The target was the anti-sigma factor antagonist from Actinacidiphila alni.

Target sequence: MSDHTLTVSSQPHALGATVIGVRGELDQHTAPQLHDALADAPFTPGGRVILDLAALHYCDSTGITALIAAYQLADRSGARLTLAGPREDLMRLFSVLGIDQLFVVQPTVEEAVASEGHH

Starting nanobody sequence: QVQLVESGGGSVQAGGSLRLSCAASGSGFSIILMGWYRQAPGKQRELVAAITGDGISLYADFVKGRFTISRDNAKNTVYLQMNSLKPEDTAVYYCKAVITGDDDPDELYRYWGQGTQVTVSS

Computed backbone of the complex, before any changes:
């Protein structure tokens, strides 16, 4: 129960990307913290936003909805969203929902910064 | 048990419009996501659009603003407004719902509609 903790950080990275680190548990109680961070993130035409999910250890259906909101922001704004390091159980949840092909996924932040960076 | 009732398919000329609806009937569940997938002959079923229980919409790239998904929360019904239809939109359109039971919110259940034909002639 004390596990309903989420830490969200935002840091600029090389090549103009912004990395949003999402650590801990993403659920009904913590999703507002991610929503707040997304509202402040640079979802602008040509912008690059990376969600670093390597330390996200729990994500339920409410948490998935918050990740879908991030996708929607990127899509509407013309920004690029990449998910870095999602765990296998999160990828299975995407597959059950039938949305796994909507997300660009890379194993690490460094690969996310380097990939899709054509020009 | 959840049942999906689809309606609104049919035939139109290119450039025309259709509106699909899908109602989820039953009780004791919460909608996580509802949406529309399509399958043309010889192709795999592909996502068209989906909407979450709290109203966040998703669209496949080929939609390009031509389709709008919406929901009526009171009726557990989603609608797909399809405008500027092209012959390549011809397919069977399937409603999908992903739900949780009120008694086990961590368990996800997937339901598919029977499909409705959309035919767009040039």
């Amino acid at each position: 129960m004390s596990d309903h903790t989420l830490t969200v950080s935002s840091q600029p990275h090389a090549l103009g990307a912004t990395v949003i680190g999402v650590r801990g548990e993403l659920d009904q109680h913590t999703a507002p913290q991610l929503h707040d961070a997304l509202a402040d993130a640079p979802f602008t035409p040509g912008g690059r936003v990376i969600l670093d999910l390597a330390a996200l250890h729990y994500c339920d259906s409410t948490g998935i909805t918050a990740l879908i909101a991030a996708y929607q922001l990127a899509d509407r704004s013309g920004a690029r969203l990449t998910l870095a390091g999602p765990r296998e159980d999160l990828m299975r949840l995407f597959s059950v929902l039938g949305i796994d092909q909507l997300f660009v996924v890379q194993p690490t932040v460094e690969e996310a910064v380097a990939s899709e960076g054509h020009h | 048990q959840v049942q999906l009732v689809e309606s609104g398919g049919g035939s139109v000329q290119a450039g025309g419009s259709l509106r699909l609806s899908c109602a989820a009937s039953g009780s004791g569940f919460s909608i996580i996501l509802m949406g529309w997938y399509r399958q043309a002959p010889g192709k795999q079923r592909e996502l068209v659009a989906a909407i979450t229980g709290d109203g966040i919409s998703l669209y496949a790239d080929f939609v390009k603003g031509r389709f709008t998904i919406s929901r009526d929360n009171a009726k557990n019904t989603v609608y797909l407004q399809m405008n500027s239809l092209k012959p390549e939109d011809t397919a069977v359109y399937y409603c999908k719902a992903v739900i949780t039971g009120d008694d086990d919110p961590d368990e996800l259940y997937r339901y598919w509609g029977q499909g409705t034909q959309v035919t767009v002639s040039s």

All structures and changes in binding described here were predicted by computation, not measured.

The predicted affinity conferred by replacing the binder's isoleucine 32 with asparagine, lysine 96 with isoleucine and arginine 110 with isoleucine (numbering sequentially along each chain) trailed that of the starting design, which remained the template. Ile32 had rested on target Ser61, while Lys96 hydrogen-bonded to the backbone of target Val96 and Arg110 lay against that valine. The variant could not be placed reliably, leaving the cause unresolved.

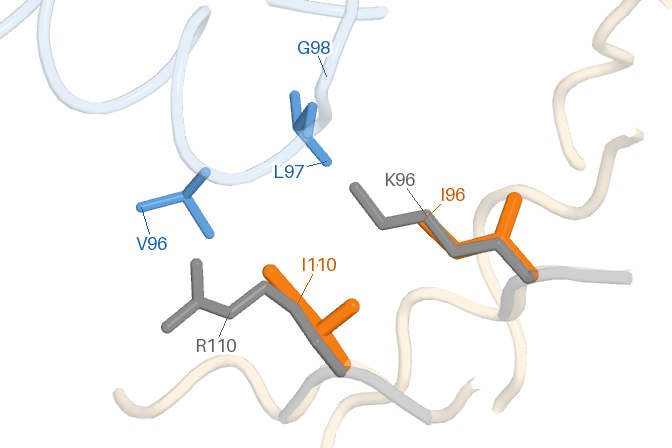
Lysine 96 and arginine 110 (old side chains, gray) to isoleucine (new, orange), overlaid on the template's pose beside target Val96, Leu97 and Gly98 (blue). Dashes in these pictures mark polar contacts in a single prediction; some don't hold up in repeat predictions, and the text doesn't count them.

When introduced into this binder, serine 57 to tyrosine had essentially no effect on predicted binding and was not retained. Ser57, in CDR2, had only grazed target Gln72. The tyrosine formed a backbone hydrogen bond to that residue, an interaction that requires no aromatic ring.

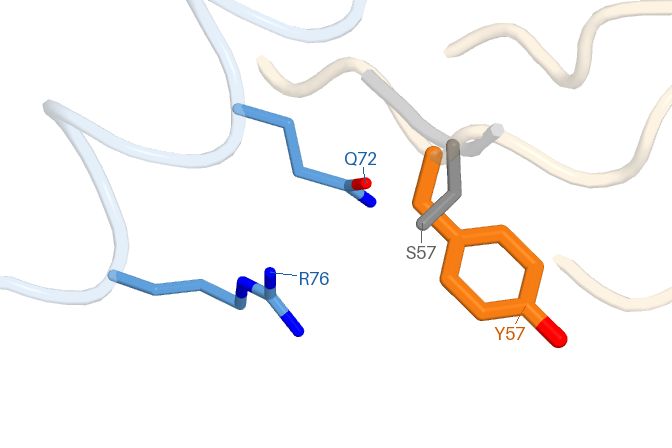
Serine 57 to tyrosine, with target Gln72 and Arg76.

Modeled next were isoleucine 56 to leucine, serine 57 to leucine and tyrosine 59 to aspartate, which appeared to leave binding about the same, so the template stood. Leu56 added target Thr65 to its neighbors, and Asp59 preserved a backbone hydrogen bond to target Tyr71. Binder Lys64 gained a salt bridge with target Asp75, but Asp59 brought a like charge near that same aspartate, perhaps canceling the benefit.

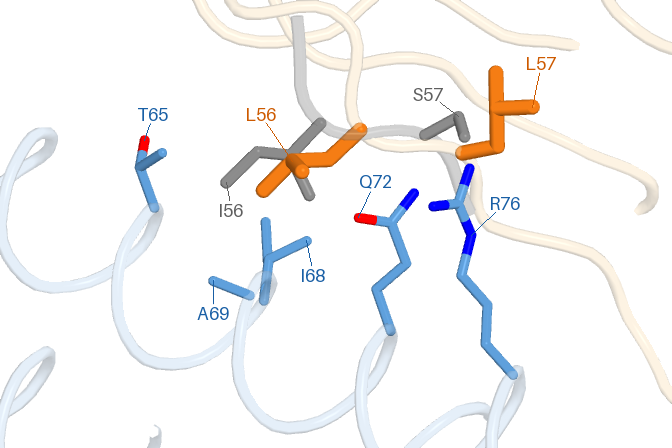
Isoleucine 56 and serine 57 to leucine, with target Thr65, Ile68, Ala69 and Gln72.

Predicted binding after isoleucine 56 to tyrosine and aspartate 102 to glutamate was greatly improved, and this variant became the template. On the target's helices, Tyr56 kept Ala69 and Gln72 and exchanged Ile68 for His35. Binder Leu33 and Leu58 gained packing against target Leu97 and Ile99, respectively, and binder Pro105 made a backbone hydrogen bond to target Ser61. Binder residue 102 had no lasting contact in either form, so the broad tyrosine ring was the likelier contributor, although it was not tested alone.

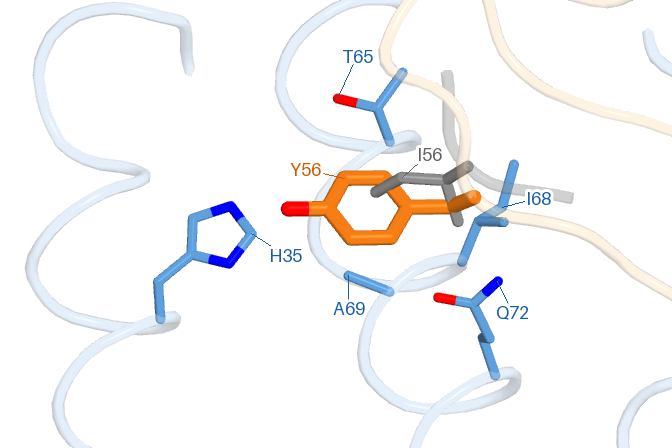
Isoleucine 56 to tyrosine, with target His35, Ile68, Ala69 and Gln72.

The threonine 100 to glutamate variant showed improved binding in the prediction and was carried forward. In CDR3, threonine had scarcely reached target Ser61, whereas the longer glutamate hydrogen-bonded to it, plausibly because a carboxylate is a good acceptor. Binder Ser57 gained a backbone hydrogen bond to target Gln72, while the Pro105 bond disappeared. Binder Asp106 lost both a hydrogen bond to target Tyr58 and a potentially repulsive approach to target Asp60.

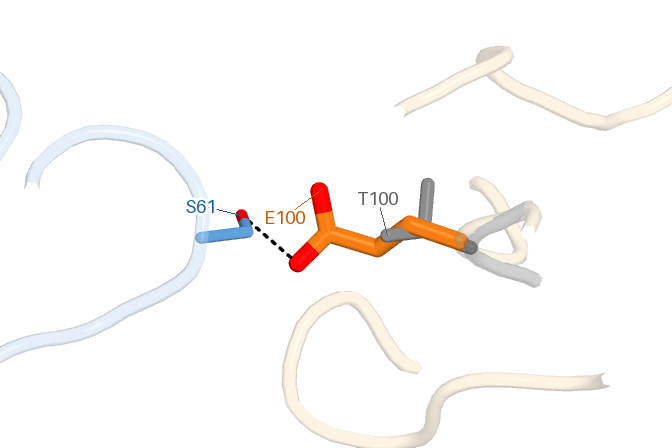
Threonine 100 to glutamate, with target Ser61.

The computed affinity conferred by tyrosine 56 to leucine, glutamate 100 to threonine and aspartate 106 to glycine fell far below the template's. No dependable complex emerged. Asp106 had been marginal to the interface, so the more probable causes were removal of the ring lying on target His35, Thr65, Ala69 and Gln72, and of the glutamate bonded to target Ser61.

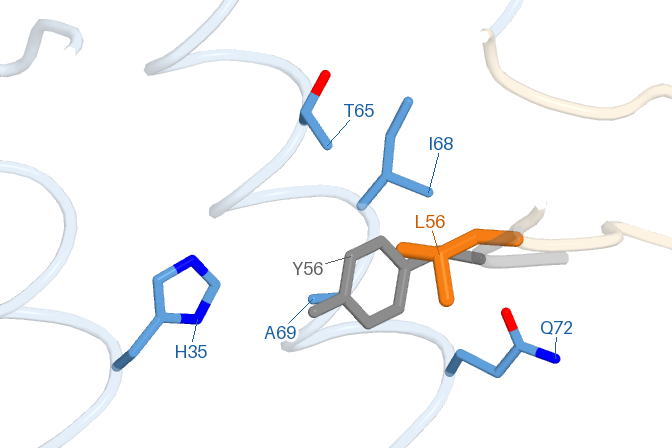
Tyrosine 56 to leucine, with target His35, Thr65, Ala69 and Gln72.

When introduced together, tyrosine 56 to phenylalanine, leucine 58 to tyrosine and glutamate 100 to asparagine severely impaired predicted binding. Leu58 had nestled among target Ile68, Tyr71, Ile99 and Leu102, where tyrosine may have been too bulky. The binder also lost a hydroxyl at 56 and a charge at 100, and with its position uncertain these effects could not be separated.

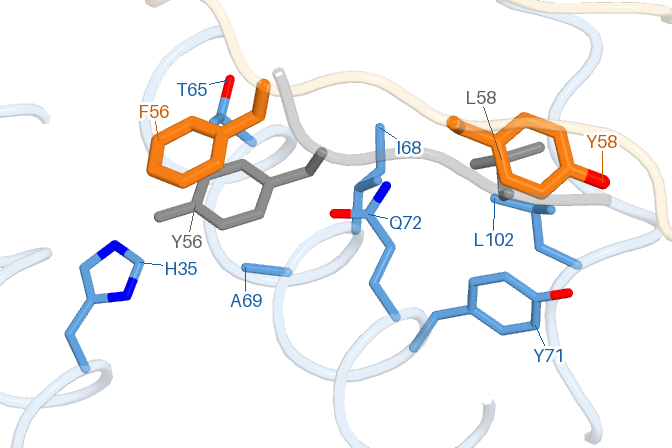
Leucine 58 to tyrosine and tyrosine 56 to phenylalanine, with target Ile68, Tyr71, Gln72 and Leu102.

What was modeled in this case was leucine 33 to arginine, tyrosine 56 to glutamine and lysine 96 to methionine, and the combination appeared to weaken binding greatly. No trustworthy arrangement was found. Possible causes included a charge in CDR1 facing the target's nonpolar Leu97, the missing ring, and methionine's inability to donate lysine's hydrogen bond.

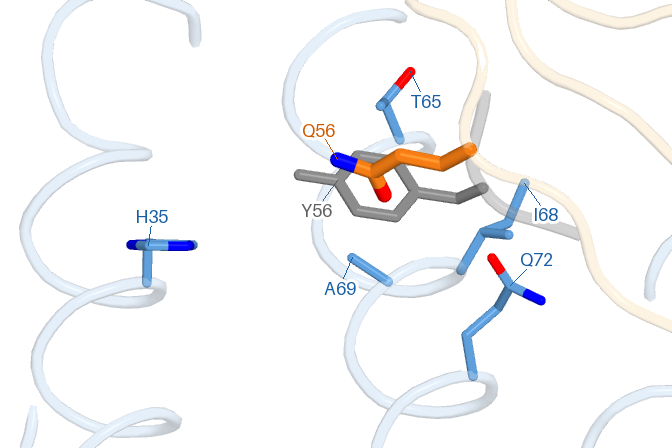
Tyrosine 56 to glutamine, with target His35, Thr65, Ala69 and Gln72.

Binding after tyrosine 56 to asparagine and leucine 108 to methionine was predicted to be sharply reduced. The small Asn56 held target Ala69 and Gln72 but relinquished His35 and Thr65, and residue 108 in CDR3 moved from target Val96 to Ser61 and Leu93. Binder Tyr37 gained a hydrogen bond to the backbone of target Leu97, but binder Thr52 and Leu58 parted from target Thr65 and Ile99, respectively. Thinner CDR2 packing may have contributed to the decline.

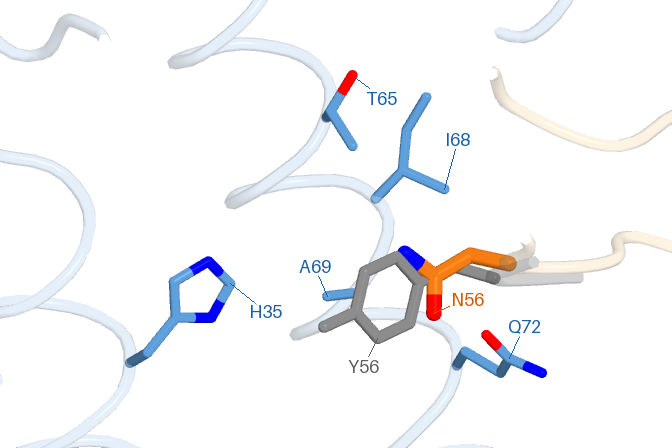
Tyrosine 56 to asparagine, with target His35, Thr65, Ala69 and Gln72.

The variant combining serine 57 to glutamine, leucine 58 to isoleucine and glycine 101 to tyrosine showed improved predicted binding and became the template. Gln57 kept the backbone bond to target Gln72 and traded serine's other bond there for one to target Arg76, probably through its longer reach. Ile58 retained target Ile68, Tyr71 and Leu102 but not Ile99, and Tyr101 found no steady partner. Binder Lys96 gained a hydrogen bond to the backbone of target Leu97, while framework Leu47 left target Leu102. No single replacement could be credited.

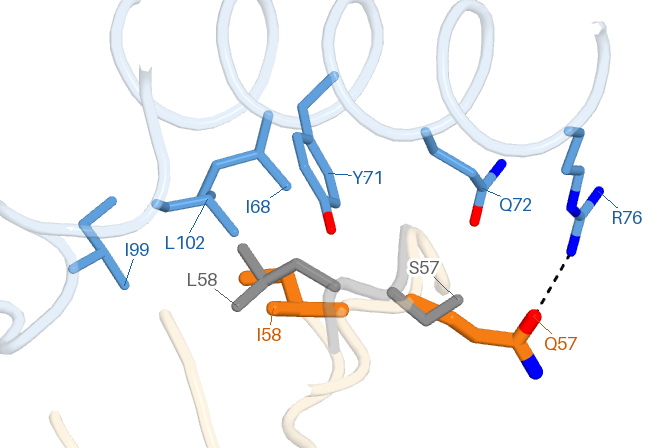
Leucine 58 to isoleucine and serine 57 to glutamine, with target Ile68, Tyr71, Gln72 and Arg76.

The expected affinity conferred by leucine 33 to phenylalanine, threonine 52 to serine and lysine 96 to glycine trailed the template's by a wide margin. Phe33 reached target Ile99 as well as Leu97, but Ser52, lacking threonine's methyl group, lost target Ile68 and merely brushed Thr65. Gly96 forfeited the bond to the target backbone, and binder Leu108 left target Val96. These losses apparently outweighed the added aromatic contact.

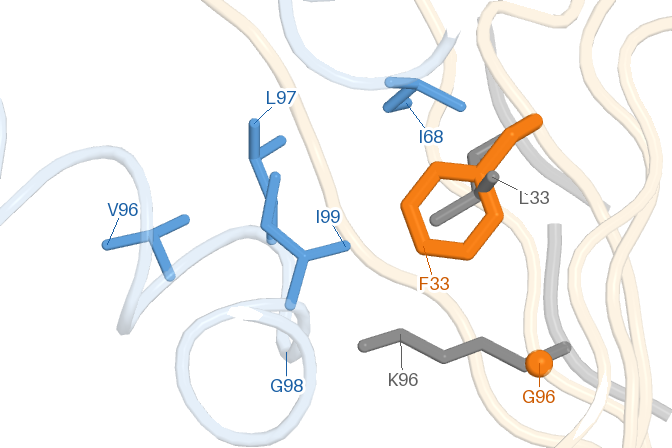
Leucine 33 to phenylalanine and lysine 96 to glycine, with target Val96, Leu97 and Ile99.

When introduced into the template, tyrosine 56 to isoleucine, glutamine 57 to serine and isoleucine 58 to leucine strongly impaired modeled binding. This return to the starting CDR2 restored Leu47's contact with target Leu102, but removed the bond to target Arg76 and the packing of binder residues 54 and 56 on target Thr65. The decline occurred with binder Glu102 and Tyr101 still present, suggesting that the earlier gains owed much to CDR2.

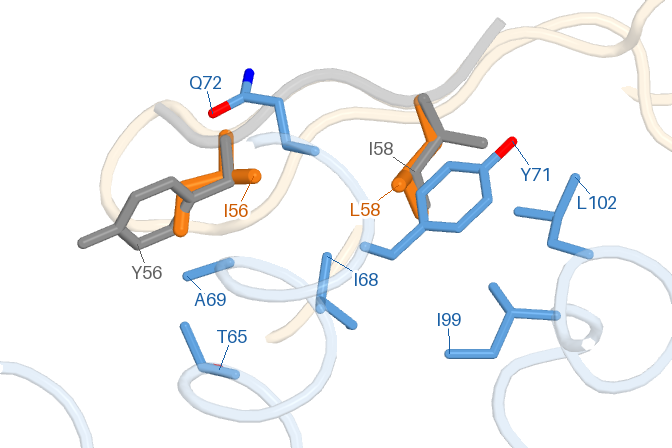
Tyrosine 56 to isoleucine and isoleucine 58 to leucine, with target Thr65, Ile68, Tyr71 and Gln72.

Leucine 33 to tryptophan, aspartate 54 to glutamate and lysine 96 to arginine were modeled together and appeared to impair binding severely. Leu33 and Lys96 had converged on target Leu97, and Asp54 had rested on target Thr65. Each replacement preserved charge while adding bulk, which suggested crowding, though there was no reliable structure to confirm it.

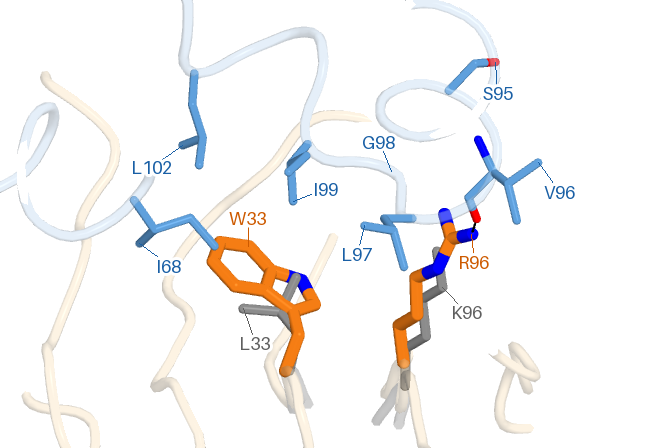
Leucine 33 to tryptophan and lysine 96 to arginine, with target Val96, Leu97, Gly98 and Ile99.

Computed binding after leucine 33 to arginine and arginine 110 to tyrosine was greatly reduced. The original residues had lain against target Leu97 and Val96, respectively, and the variant found no convincing orientation. Burying a charge against leucine is generally costly, but Arg33 was never examined alone.

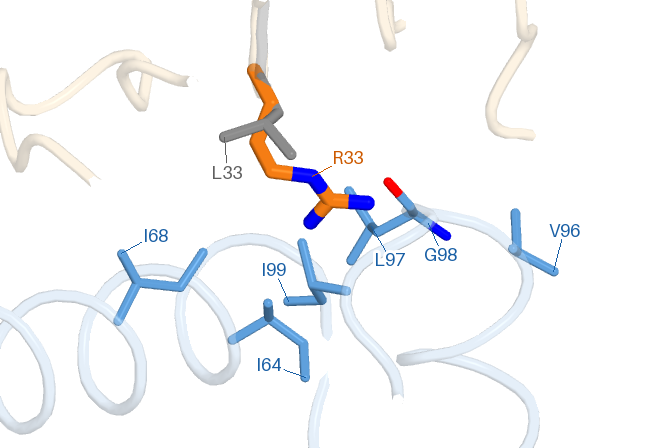
Leucine 33 to arginine, overlaid on the template's pose, with target Ile64, Ile68, Leu97 and Ile99.

The variant with isoleucine 58 to threonine and leucine 108 to phenylalanine showed much weaker predicted binding. The smaller, more polar Thr58 kept target Tyr71 and Leu102 but lost Ile68. Phe108 abandoned target Val96 for Ser61, Leu93 and Leu97, while binder Leu33 lost its hold on Leu97. The ring's new contacts may thus have come at the expense of existing ones.

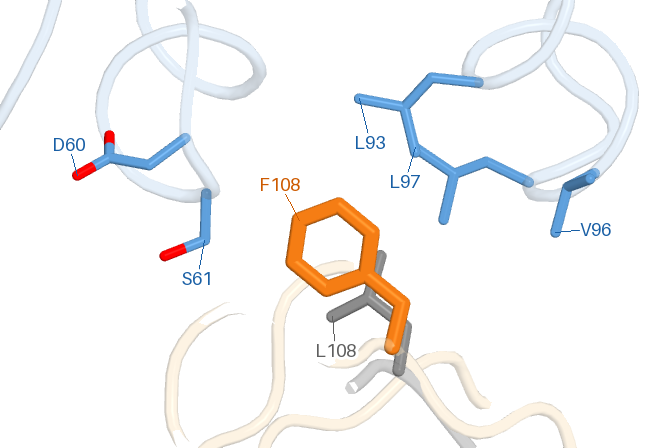
Leucine 108 to phenylalanine, with target Ser61, Leu93, Val96 and Leu97.

The predicted affinity conferred by threonine 52 to isoleucine and isoleucine 58 to leucine lay far below the template's. Ile52 kept target Thr65 but lost Ile68, and Leu58 exchanged target Tyr71 for Gln72. Although binder Tyr56 gained a hydrogen bond to target Gln72, the bonds to target Arg76 and Ser61 vanished, and binder Asp61 approached the like-charged target Asp75. Since Leu58 had served in earlier templates, Ile52 was the likelier source of disruption.

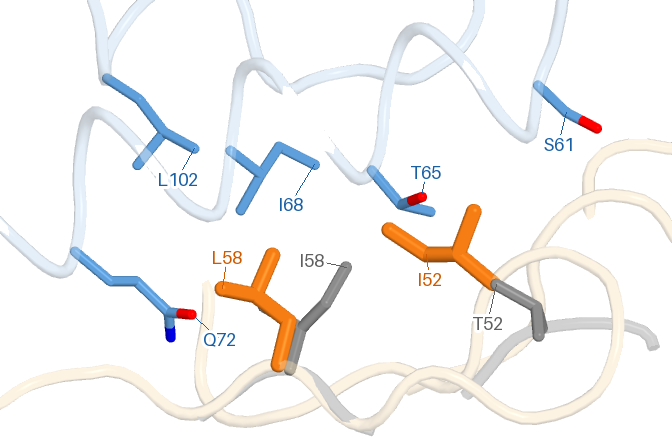
Isoleucine 58 to leucine and threonine 52 to isoleucine, with the template overlaid on the new pose beside target Thr65, Ile68, Gln72 and Leu102.

When introduced alone, threonine 52 to tryptophan greatly impaired predicted binding. Threonine had fitted against target Thr65 and Ile68, and with tryptophan the binder could no longer be positioned with confidence. The indole was probably too large for the space against the helix.

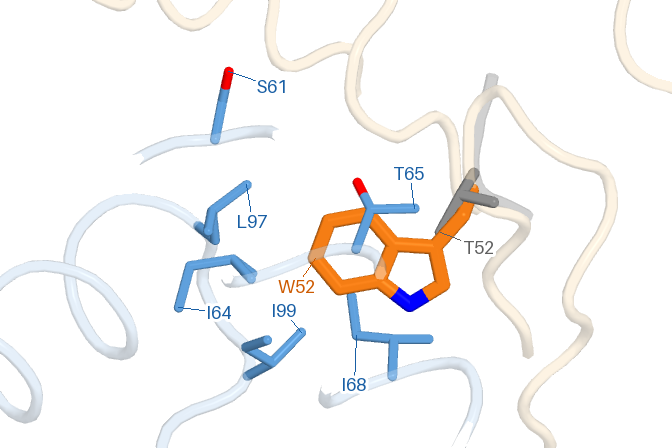
Threonine 52 to tryptophan, overlaid on the template's pose, with target Ile64, Thr65 and Ile68.

Modeled here were isoleucine 32 to leucine, aspartate 54 to asparagine and isoleucine 58 to arginine, which appeared to weaken binding sharply. Ile32 and Asp54 had touched target Ser61 and Thr65, respectively. Arginine seemed ill suited to the hydrophobic site formed by target Ile68, Tyr71 and Leu102, but no credible complex was available to support that inference.

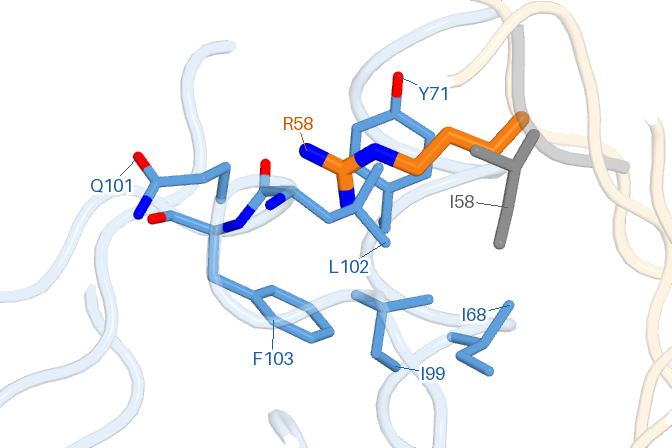
Isoleucine 58 to arginine, overlaid on the template's pose, with target Ile68, Tyr71 and Leu102.

The best design overall carried Tyr56, Gln57, Ile58, Glu100, Tyr101 and Glu102. Its interface was modeled with confidence, and its predicted binding far exceeded that of the starting nanobody.

Final sequence: QVQLVESGGGSVQAGGSLRLSCAASGSGFSIILMGWYRQAPGKQRELVAAITGDGYQIYADFVKGRFTISRDNAKNTVYLQMNSLKPEDTAVYYCKAVIEYEDDPDELYRYWGQGTQVTVSS

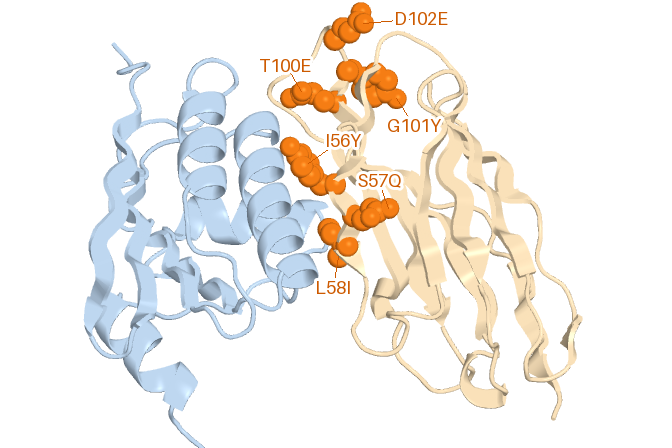
The final complex, with the target pale blue, the binder pale orange and side chains that differ from the start as orange spheres.

The predictions favored a binder whose CDR2 fitted closely along the target's helical face: a compact threonine at 52 against target Thr65 and Ile68, tyrosine at 56 across target Thr65, Ala69 and Gln72, a long polar residue at 57 reaching target Arg76, and a branched aliphatic residue at 58 among target Ile68, Tyr71 and Leu102. In CDR3 they favored glutamate at 100, bonded to target Ser61. Binder Leu33, Val98, Leu108 and Arg110 covered target Val96 and Leu97, while binder Tyr37 and Lys96 hydrogen-bonded to the backbone there. Binder Tyr101 and Glu102 had no demonstrated role.

The predictions disfavored tryptophan at binder position 52. On the less direct evidence of combined replacements, they also argued against serine or isoleucine there, giving up Tyr56 or Lys96, polar or charged residues at 58, bulk or charge at 33, and methionine or phenylalanine at 108.